Student: The target is a DUF4240 domain-containing protein from an unclassified Kitasatospora, possibly just one domain: MTDVLAELPLERILDYDERFHAVHESVYRWDVWAASYLIGGWFSDDGFIDFRAGLISLGREWFERVAAAPDSLADHPLVDSSGSVDDLEEALLQEDANYAALGAYARVTGVKDSYYDAQEARAASRPKREDIEPDMGEKWDFEDDGEMRRRLPRLAALCLEKDDDDEEGDED

The starting binder is a nanobody, numbered sequentially along its chain: EVQLVESGGGLVQTGDSLRLSCAASGSTVRYYPLAWFRQAPGKQRELVARVTDDGIAEYADFAKVRFTISRDTAKQTVYLQMSSLRPEDTAVYYCAVLRRRDSYWGQGTQVTVSS

Co-folded model of the target and the binder:
């Protein structure tokens, strides 16, 4: 993405960045975080930042489906025929996507930190508030497998062990 | 694809020190706790130590004084420094990436502590 953005005028790089951050913030929700927890496990705040960048990287159709219903990730083509989410997990943890506009802007200007000044100047010229509080929705205990099965049943079926005698995770 | 390669095992004497290393590959590894487990003949595999992605370590009681876990995130490597080794530390030591769904395991490295 950085290479593509670096071909654009500086203003277009900032247009992309503004859209990316708005879309990234729109999925800052407990139900989305619960999906990342099922797929990837013990994610930190930084892990969730990268997960949300990964959702954007799946493309508009899949992003909108997941934003509406995070459990829909269970239908993604990267879930293999055995129900493994390993390829989906890898595709979703996209740290570099968070920095694409920063990298492109610095490349075009030749000044490493020029992005932050430009971003701040653009934010000051907009009517939109910088301190928008996200509505994260209802929080629940992600360690509670029963709650996870109730709230995200399809992802839980792929990611959690069954409740019967396979608790040790023995496989062939 | 995650792969784990342990090294540093061997035969040592009681009281010696030994440092185990585990090189992990895979783009997702840095998001997970890394751990060392051990398994002596005829015994169940047991946790020795684990360390989170942000460096918080936890130890089994037997390891708390004598062993130190650390990780180098840039190299994707986890270490186990073992001091004051005893014959009861004789085991195959396994590196692991701990995930909620399942874990990845190395092939193990043998540590043998002679009297």
């Amino acid at each position: 993405m950085t290479d593509v953005l670096a071909e654009l005028p500086l203003e277009r790089i900032l247009d992309y960045d503004e859209r990316f951050h708005a879309v990234h913030e729109s999925v800052y929700r407990w139900d989305v975080w619960a999906a990342s927890y099922l797929i990837g496990g013990w994610f930190s705040d930084d892990g969730f930042i990268d997960f949300r960048a990964g959702l954007i990287s799946l493309g508009r159709e899949w992003f909108e489906r997941v934003a509406a219903a995070p459990d829909s990730l269970a239908d993604h083509p990267l879930v293999d025929s055995s129900g493994s989410v390993d390829d989906l997990e890898e595709a979703l943890l996209q740290e570099d996507a968070n920095y694409a506009a920063l990298g492109a802007y610095a490349r075009v200007t030749g000044v490493k930190d020029s992005y932050y000044d430009a971003q701040e100047a653009r934010a000051a010229s907009r009517p939109k508030r910088e301190d928008i509080e996200p509505d994260m929705g209802e929080k629940w205990d992600f360690e509670d497998d029963g709650e996870m099965r109730r709230r995200l049943p399809r992802l839980a079926a792929l990611c959690l062990e069954k409740d019967d005698d396979d608790e040790e995770g023995d496989e062939d | 694809e995650v792969q784990l390669v342990e090294s540093g095992g061997g035969l040592v004497q009681t009281g010696d020190s030994l440092r185990l290393s585990c090189a992990a590959s895979g783009s997702t590894v840095r998001y997970y706790p890394l751990a060392w487990f051990r398994q002596a003949p005829g015994k169940q595999r047991e946790l020795v130590a684990r360390v989170t992605d942000d460096g918080i370590a936890e130890y089994a009681d037997f390891a708390k004084v004598r062993f130190t876990i650390s990780r180098d995130t840039a190299k994707q490597t986890v270490y186990l420094q073992m001091s004051s080794l005893r014959p009861e530390d004789t085991a195959v030591y396994y590196c692991a990436v701990l995930r909620r769904r399942d874990s990845y395991w190395g092939q193990g490295t043998q540590v043998t502590v002679s009297s």

What is the site like?

Tutor: It spans helices and loops, mixing acidic residues such as Asp50, Asp86, Glu89 and Asp145 with hydrophobic ones such as Tyr37, Phe43 and Leu93. The nanobody approaches with CDR1 and CDR3. All structures and binding effects here are computed, not observed. Each round mutates the incumbent, the best binder so far.

Student: What affinity change is expected from p.Arg100Gly?

Tutor: A large decrease. This CDR3 arginine forms salt bridges with target Glu143 and Asp145, hydrogen-bonds to the Phe142 backbone and rests against Tyr37 and Leu160. Glycine offers neither charge nor reach, which probably explains why no reliable pose emerges.

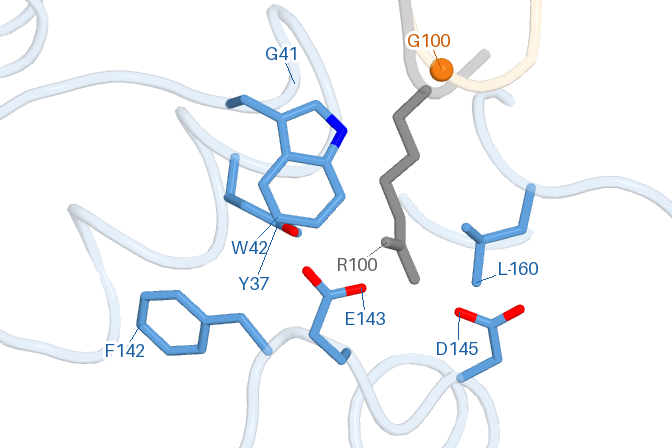
Here p.Arg100Gly is overlaid on the earlier pose near target Tyr37, Glu143 and Asp145, with the old side chain gray, the new orange and the target blue. In every panel, a dashed line is a polar contact in that particular model; the description keeps to bonds found in a majority of the models.

Student: Can a variant with p.Arg30Trp, p.Tyr32Phe and p.Tyr104Arg out-bind the incumbent?

Tutor: No, it is predicted to fall far short. In CDR1, Arg30 loses the charge that pairs with target Asp50 and Glu95, and Tyr32, which hydrogen-bonds to target Glu89 and the Gly40 backbone, loses its hydroxyl. CDR3's Tyr104 only grazes target Asp86. Without a dependable pose, blame cannot be divided.

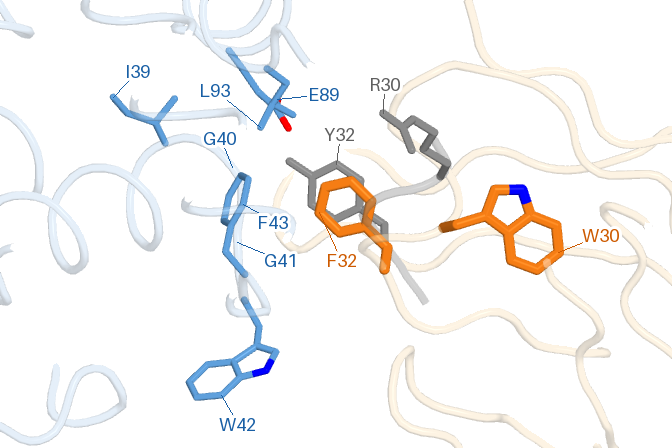
The view shows p.Tyr32Phe and p.Arg30Trp with target Gly40, Phe43 and Glu89.

Student: Do p.Tyr31Arg, p.Tyr32Phe and p.Arg101Thr together damage the interface?

Tutor: Yes, binding likely suffers badly, and the pose is uncertain. CDR1's Tyr31 lies against target Phe43, Gly47 and Leu93 and hydrogen-bonds to Asp50. CDR3's Arg101 bridges target Asp86 and Glu89, beyond a short, neutral threonine's ability. Either loss could matter, as could Tyr32's hydroxyl.

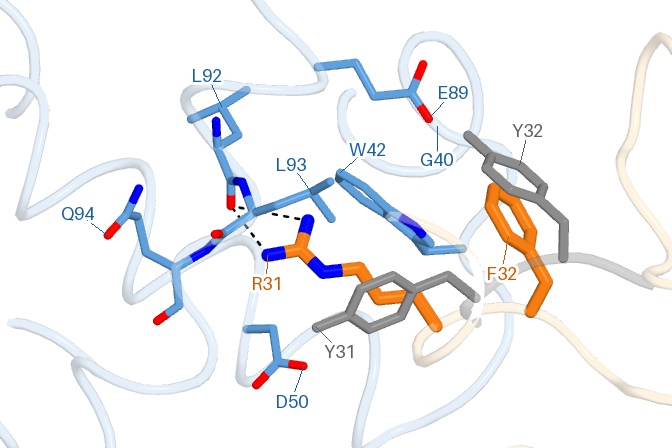
Mutations p.Tyr31Arg and p.Tyr32Phe appear beside target Asp50, Glu89 and Leu93.

Student: How do p.Ser27Gly, p.Arg30Lys and p.Tyr32Phe affect the favourability of binding?

Tutor: It goes down in the prediction, with no firm pose. Glycine removes the hydroxyl of CDR1's Ser27, which hydrogen-bonds to target Glu90, and Tyr32's hydroxyl goes too. Lysine keeps the charge at 30, possibly softening the loss, though nothing isolates that.

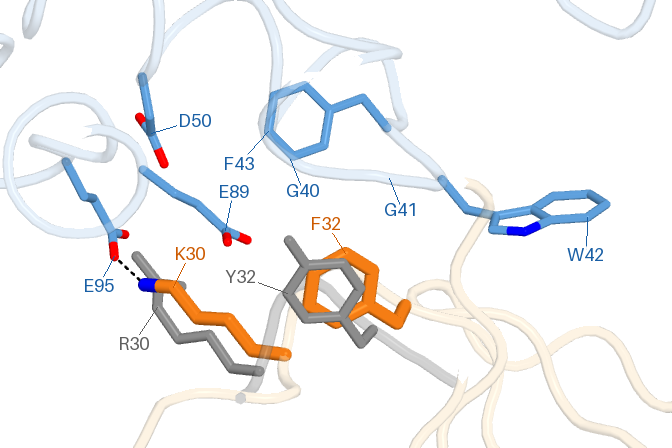
Target Asp50, Glu89 and Glu95 accompany p.Tyr32Phe and p.Arg30Lys.

Student: Where does p.Tyr31Met stand relative to the incumbent?

Tutor: Far behind in predicted binding, and without a settled pose. Methionine is hydrophobic, but presumably cannot replace a flat ring against target Phe43 and Gly47, and it has no hydroxyl for Asp50.

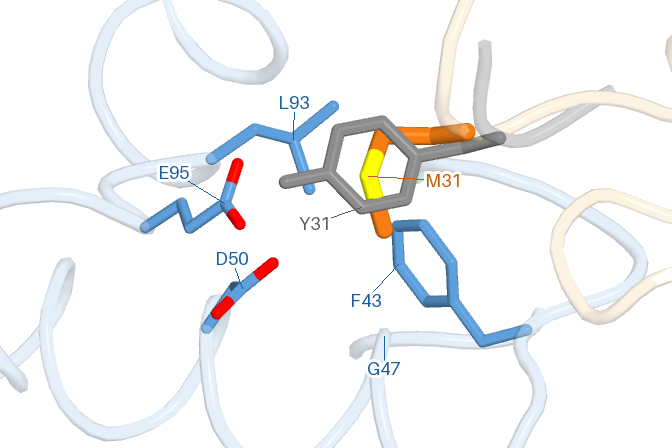
This shows p.Tyr31Met near target Phe43, Gly47 and Asp50.

Student: Tell me if p.Tyr31Leu compromises binding.

Tutor: Yes, predicted binding is compromised, though less than with methionine. Neither gives a trustworthy pose, so that difference is unexplained. Both lack the ring and hydroxyl, suggesting that hydrophobicity alone is insufficient here.

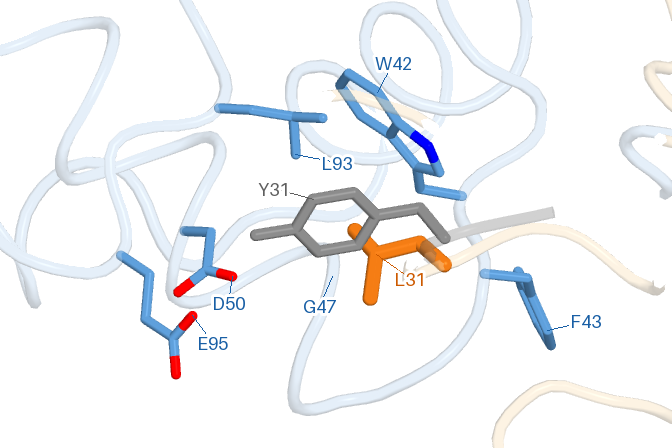
This shows p.Tyr31Leu near target Phe43, Asp50 and Leu93.

Student: What affinity change is expected from p.Pro33Ala, p.Arg50Val and p.Leu98Trp?

Tutor: An increase, making this the new incumbent. None of the original three holds a steady contact. Now CDR1's Ala33 brushes target Trp42, CDR3's Trp98 lightly meets target Tyr37, Trp42 and Glu143, and CDR2's Val50 still has no stable partner.

The pose shifts: binder Asp54 settles against target Ser44, while binder Tyr32 leaves target Gly40 and Phe43. The gain may come from this reseating, but no single mutation can be credited.

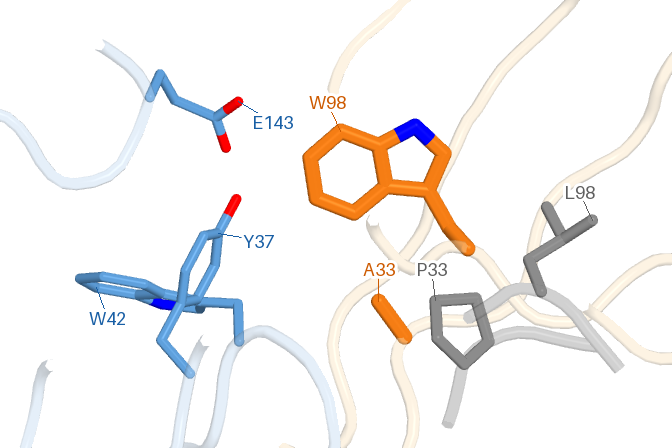
Mutations p.Leu98Trp and p.Pro33Ala are drawn with target Tyr37, Trp42 and Glu143.

Student: Can a variant with p.Arg30Ser, p.Asp53Ser and p.Arg101Gln out-bind that incumbent?

Tutor: No, it falls far short in the model, with no clear pose. Neutral replacements forfeit Arg30's salt bridge to target Glu95 and Arg101's to Asp86 and Glu89. Shortening CDR2's Asp53 may also break its hydrogen bond to target Ser44.

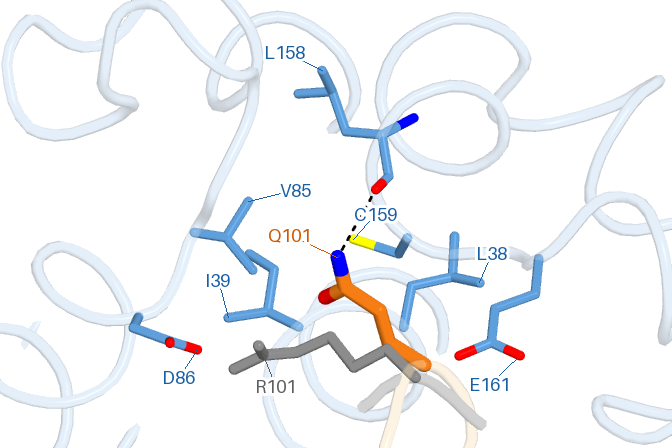
The close-up shows p.Arg101Gln with target Ile39, Val85 and Asp86.

Student: Does p.Arg101Glu damage the interface?

Tutor: Yes, binding likely suffers severely. Besides its salt bridges, Arg101 hydrogen-bonds to the target's Ile39 backbone and lies along Val85 and Cys159. No reliable pose results, and glutamate would probably repel target Asp86 and Glu89.

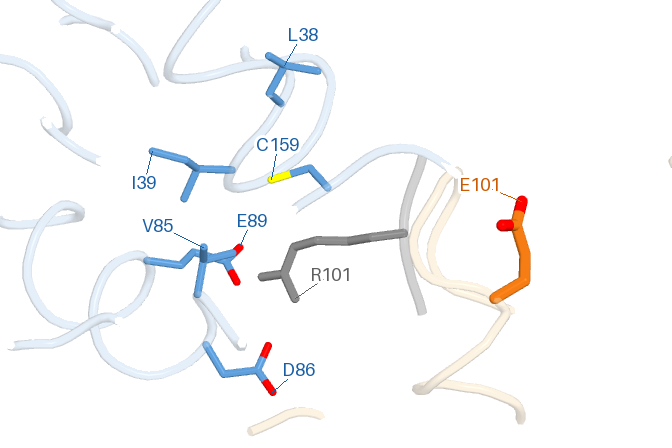
Here p.Arg101Glu is overlaid on the earlier pose near target Asp86 and Glu89.

Student: How does p.Arg101Gly affect the favourability of binding?

Tutor: It drops sharply in the prediction, again leaving the pose unresolved. Glycine adds no negative charge, so repulsion cannot be the whole story at 101. Losing arginine's contacts, perhaps with added loop flexibility, seems enough.

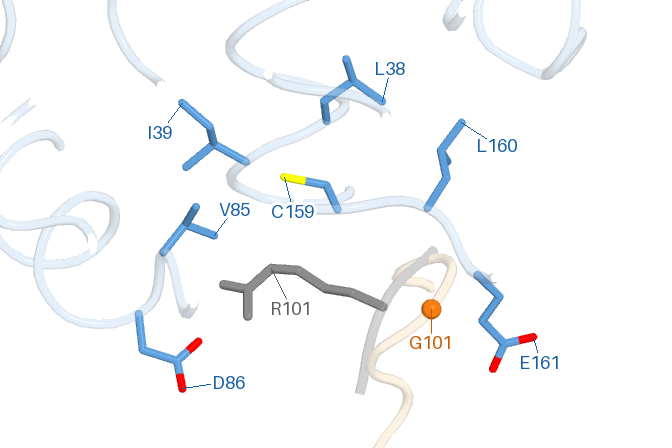
Target Ile39, Asp86 and Cys159 surround p.Arg101Gly.

Student: Where do p.Arg30Asn, p.Arg99Gln and p.Arg101Phe together leave the binder?

Tutor: Far behind the incumbent in modelled binding, with no dependable pose. Three positive charges go, including CDR3's Arg99, another partner of target Asp86 and Glu89. Phenylalanine supplies bulk at 101 but cannot form salt bridges.

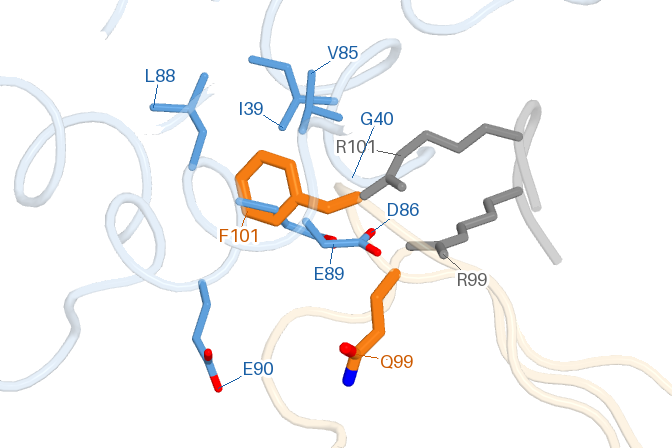
Mutations p.Arg101Phe and p.Arg99Gln are overlaid on the earlier pose near target Asp86 and Glu89.

Student: Tell me if p.Tyr32Lys, p.Asp53Arg and p.Arg100Tyr compromise binding.

Tutor: Yes, heavily, by prediction, and the pose is uncertain. The mutations replace Tyr32's ring against target Glu89, Asp53's hydrogen-bonding group at target Ser44 and Arg100's charge at target Asp145. The binder becomes more positive overall, so placement of charge appears to matter more than its total.

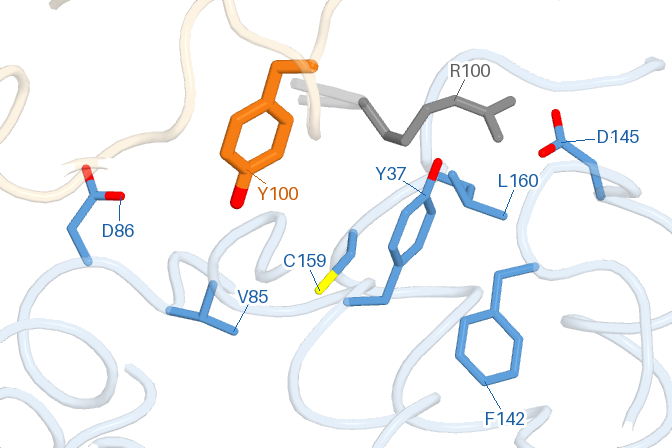
This shows p.Arg100Tyr with target Tyr37, Asp145 and Leu160.

Student: What affinity change is expected from p.Tyr31Asp, p.Arg99Gln and p.Arg101Gly?

Tutor: A large decrease, with no firm pose. The glycine is already costly alone. In addition, Gln99 cannot salt-bridge to target Asp86 or Glu89, and Asp31 would put an acid near target Asp50.

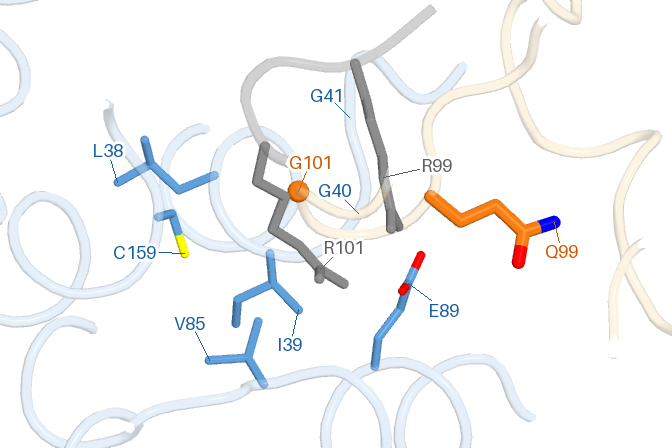
Mutations p.Arg101Gly and p.Arg99Gln are overlaid on the earlier pose near target Ile39, Val85 and Glu89.

Student: Can p.Thr28Tyr out-bind the incumbent?

Tutor: Yes, it is predicted to, and it takes over. In the outgoing incumbent, CDR1's Thr28 touches only target Leu93, whereas tyrosine covers both Leu93 and Glu90. The broader ring plausibly buries more of this helical surface.

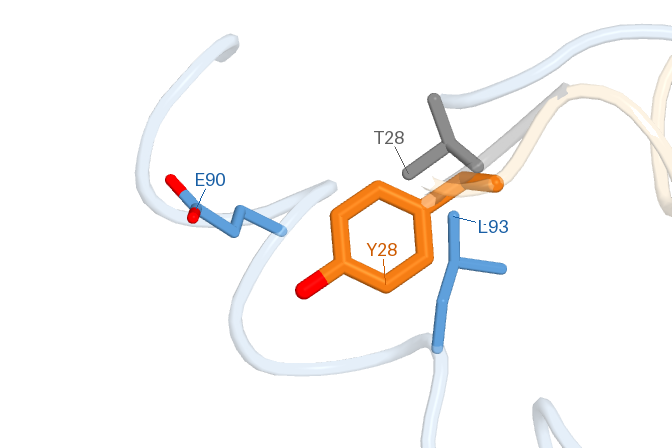
Target Glu90 and Leu93 are shown with p.Thr28Tyr.

Student: Does p.Tyr28Phe damage the interface?

Tutor: No, it likely benefits binding, and it becomes the incumbent. The ring still rests on target Glu90 and Leu93, and CDR2's Ile56 gains contact with target Trp42. The hydroxyl has no evident hydrogen-bond partner, so removing it may lower the cost of shedding water.

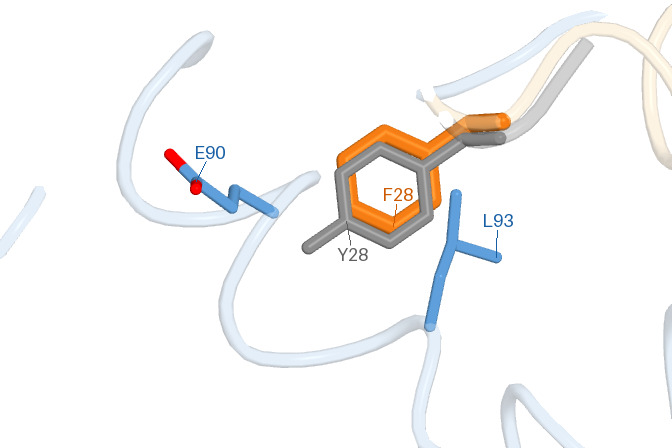
Target Glu90 and Leu93 are shown with p.Tyr28Phe.

Student: How does p.Ala33Met affect the favourability of binding?

Tutor: It falls steeply in the model, and no reliable pose remains. Ala33 only skims target Trp42, so little contact is at stake. More likely, the longer methionine crowds that tryptophan or neighbouring binder residues.

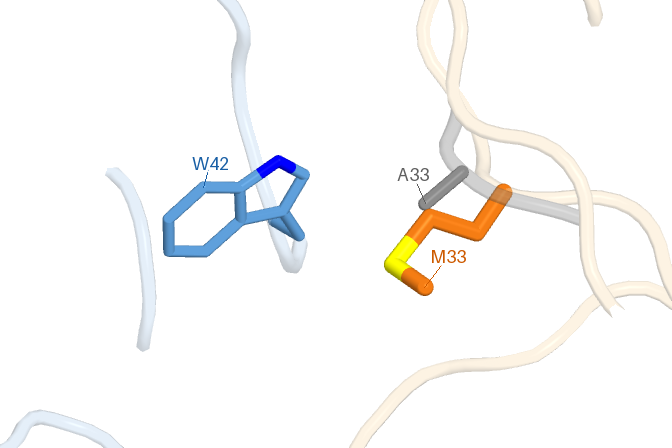
The close-up shows p.Ala33Met beside target Trp42.

Student: Where does a variant with p.Val50Ala, p.Arg99Tyr and p.Arg100Glu stand?

Tutor: Far behind the incumbent in predicted binding, with an unresolved pose. Binder Val50 by now leans on target Trp42, and alanine offers less surface. Tyr99 gives up the salt bridge to target Glu89, and Glu100 would face target Asp145 with like charge. Their shares cannot be separated.

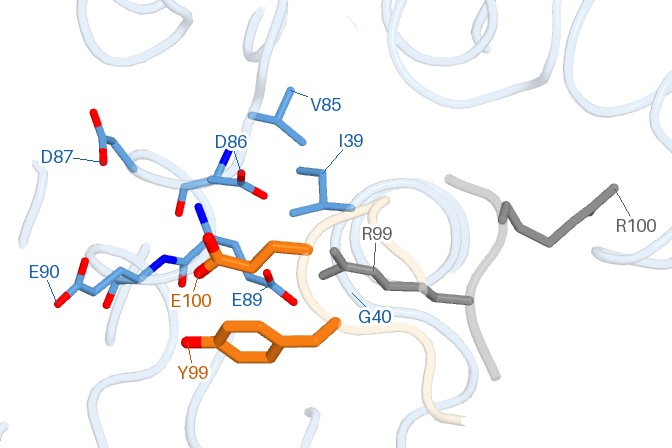
Mutations p.Arg100Glu and p.Arg99Tyr are overlaid on the earlier pose near target Asp86, Glu89 and Glu90.

Student: Which design is best overall?

Tutor: The one carrying p.Thr28Phe, p.Pro33Ala, p.Arg50Val and p.Leu98Trp: EVQLVESGGGLVQTGDSLRLSCAASGSFVRYYALAWFRQAPGKQRELVAVVTDDGIAEYADFAKVRFTISRDTAKQTVYLQMSSLRPEDTAVYYCAVWRRRDSYWGQGTQVTVSS

It is predicted to bind far better than the start, with moderate confidence in its interface.

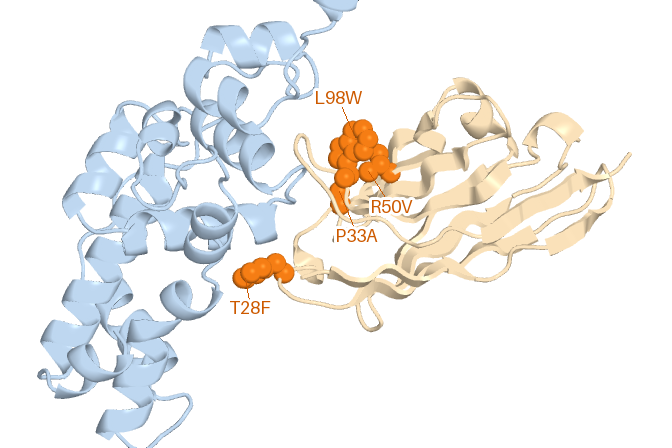
The whole final complex shows the target pale blue, the binder pale orange and the side chains that differ from the start as orange spheres.

Student: What does this target want from a binder?

Tutor: The predictions favor well-placed arginines: binder Arg100 for target Asp145, and Arg101 for target Asp86 and Glu89. Arg30 and Arg99 pair with target Glu95 and Glu89, though neither is tested alone.

They also favor aromatics in CDR1: Phe28 over target Glu90 and Leu93, and Tyr31 with its ring on target Phe43 and hydroxyl at Asp50. Tyr32 hydrogen-bonds to target Glu89, but changes only alongside other mutations.

Around target Trp42, the favored design has a small Ala33, with hydrophobic contact from Val50 and Ile56. Nearby, binder Trp98 hydrogen-bonds to target Tyr37, and binder Asp53 to target Ser44.

The predictions argue against removing or reversing the CDR3 positive charges, aliphatic replacements for Tyr31, and a long side chain at 33.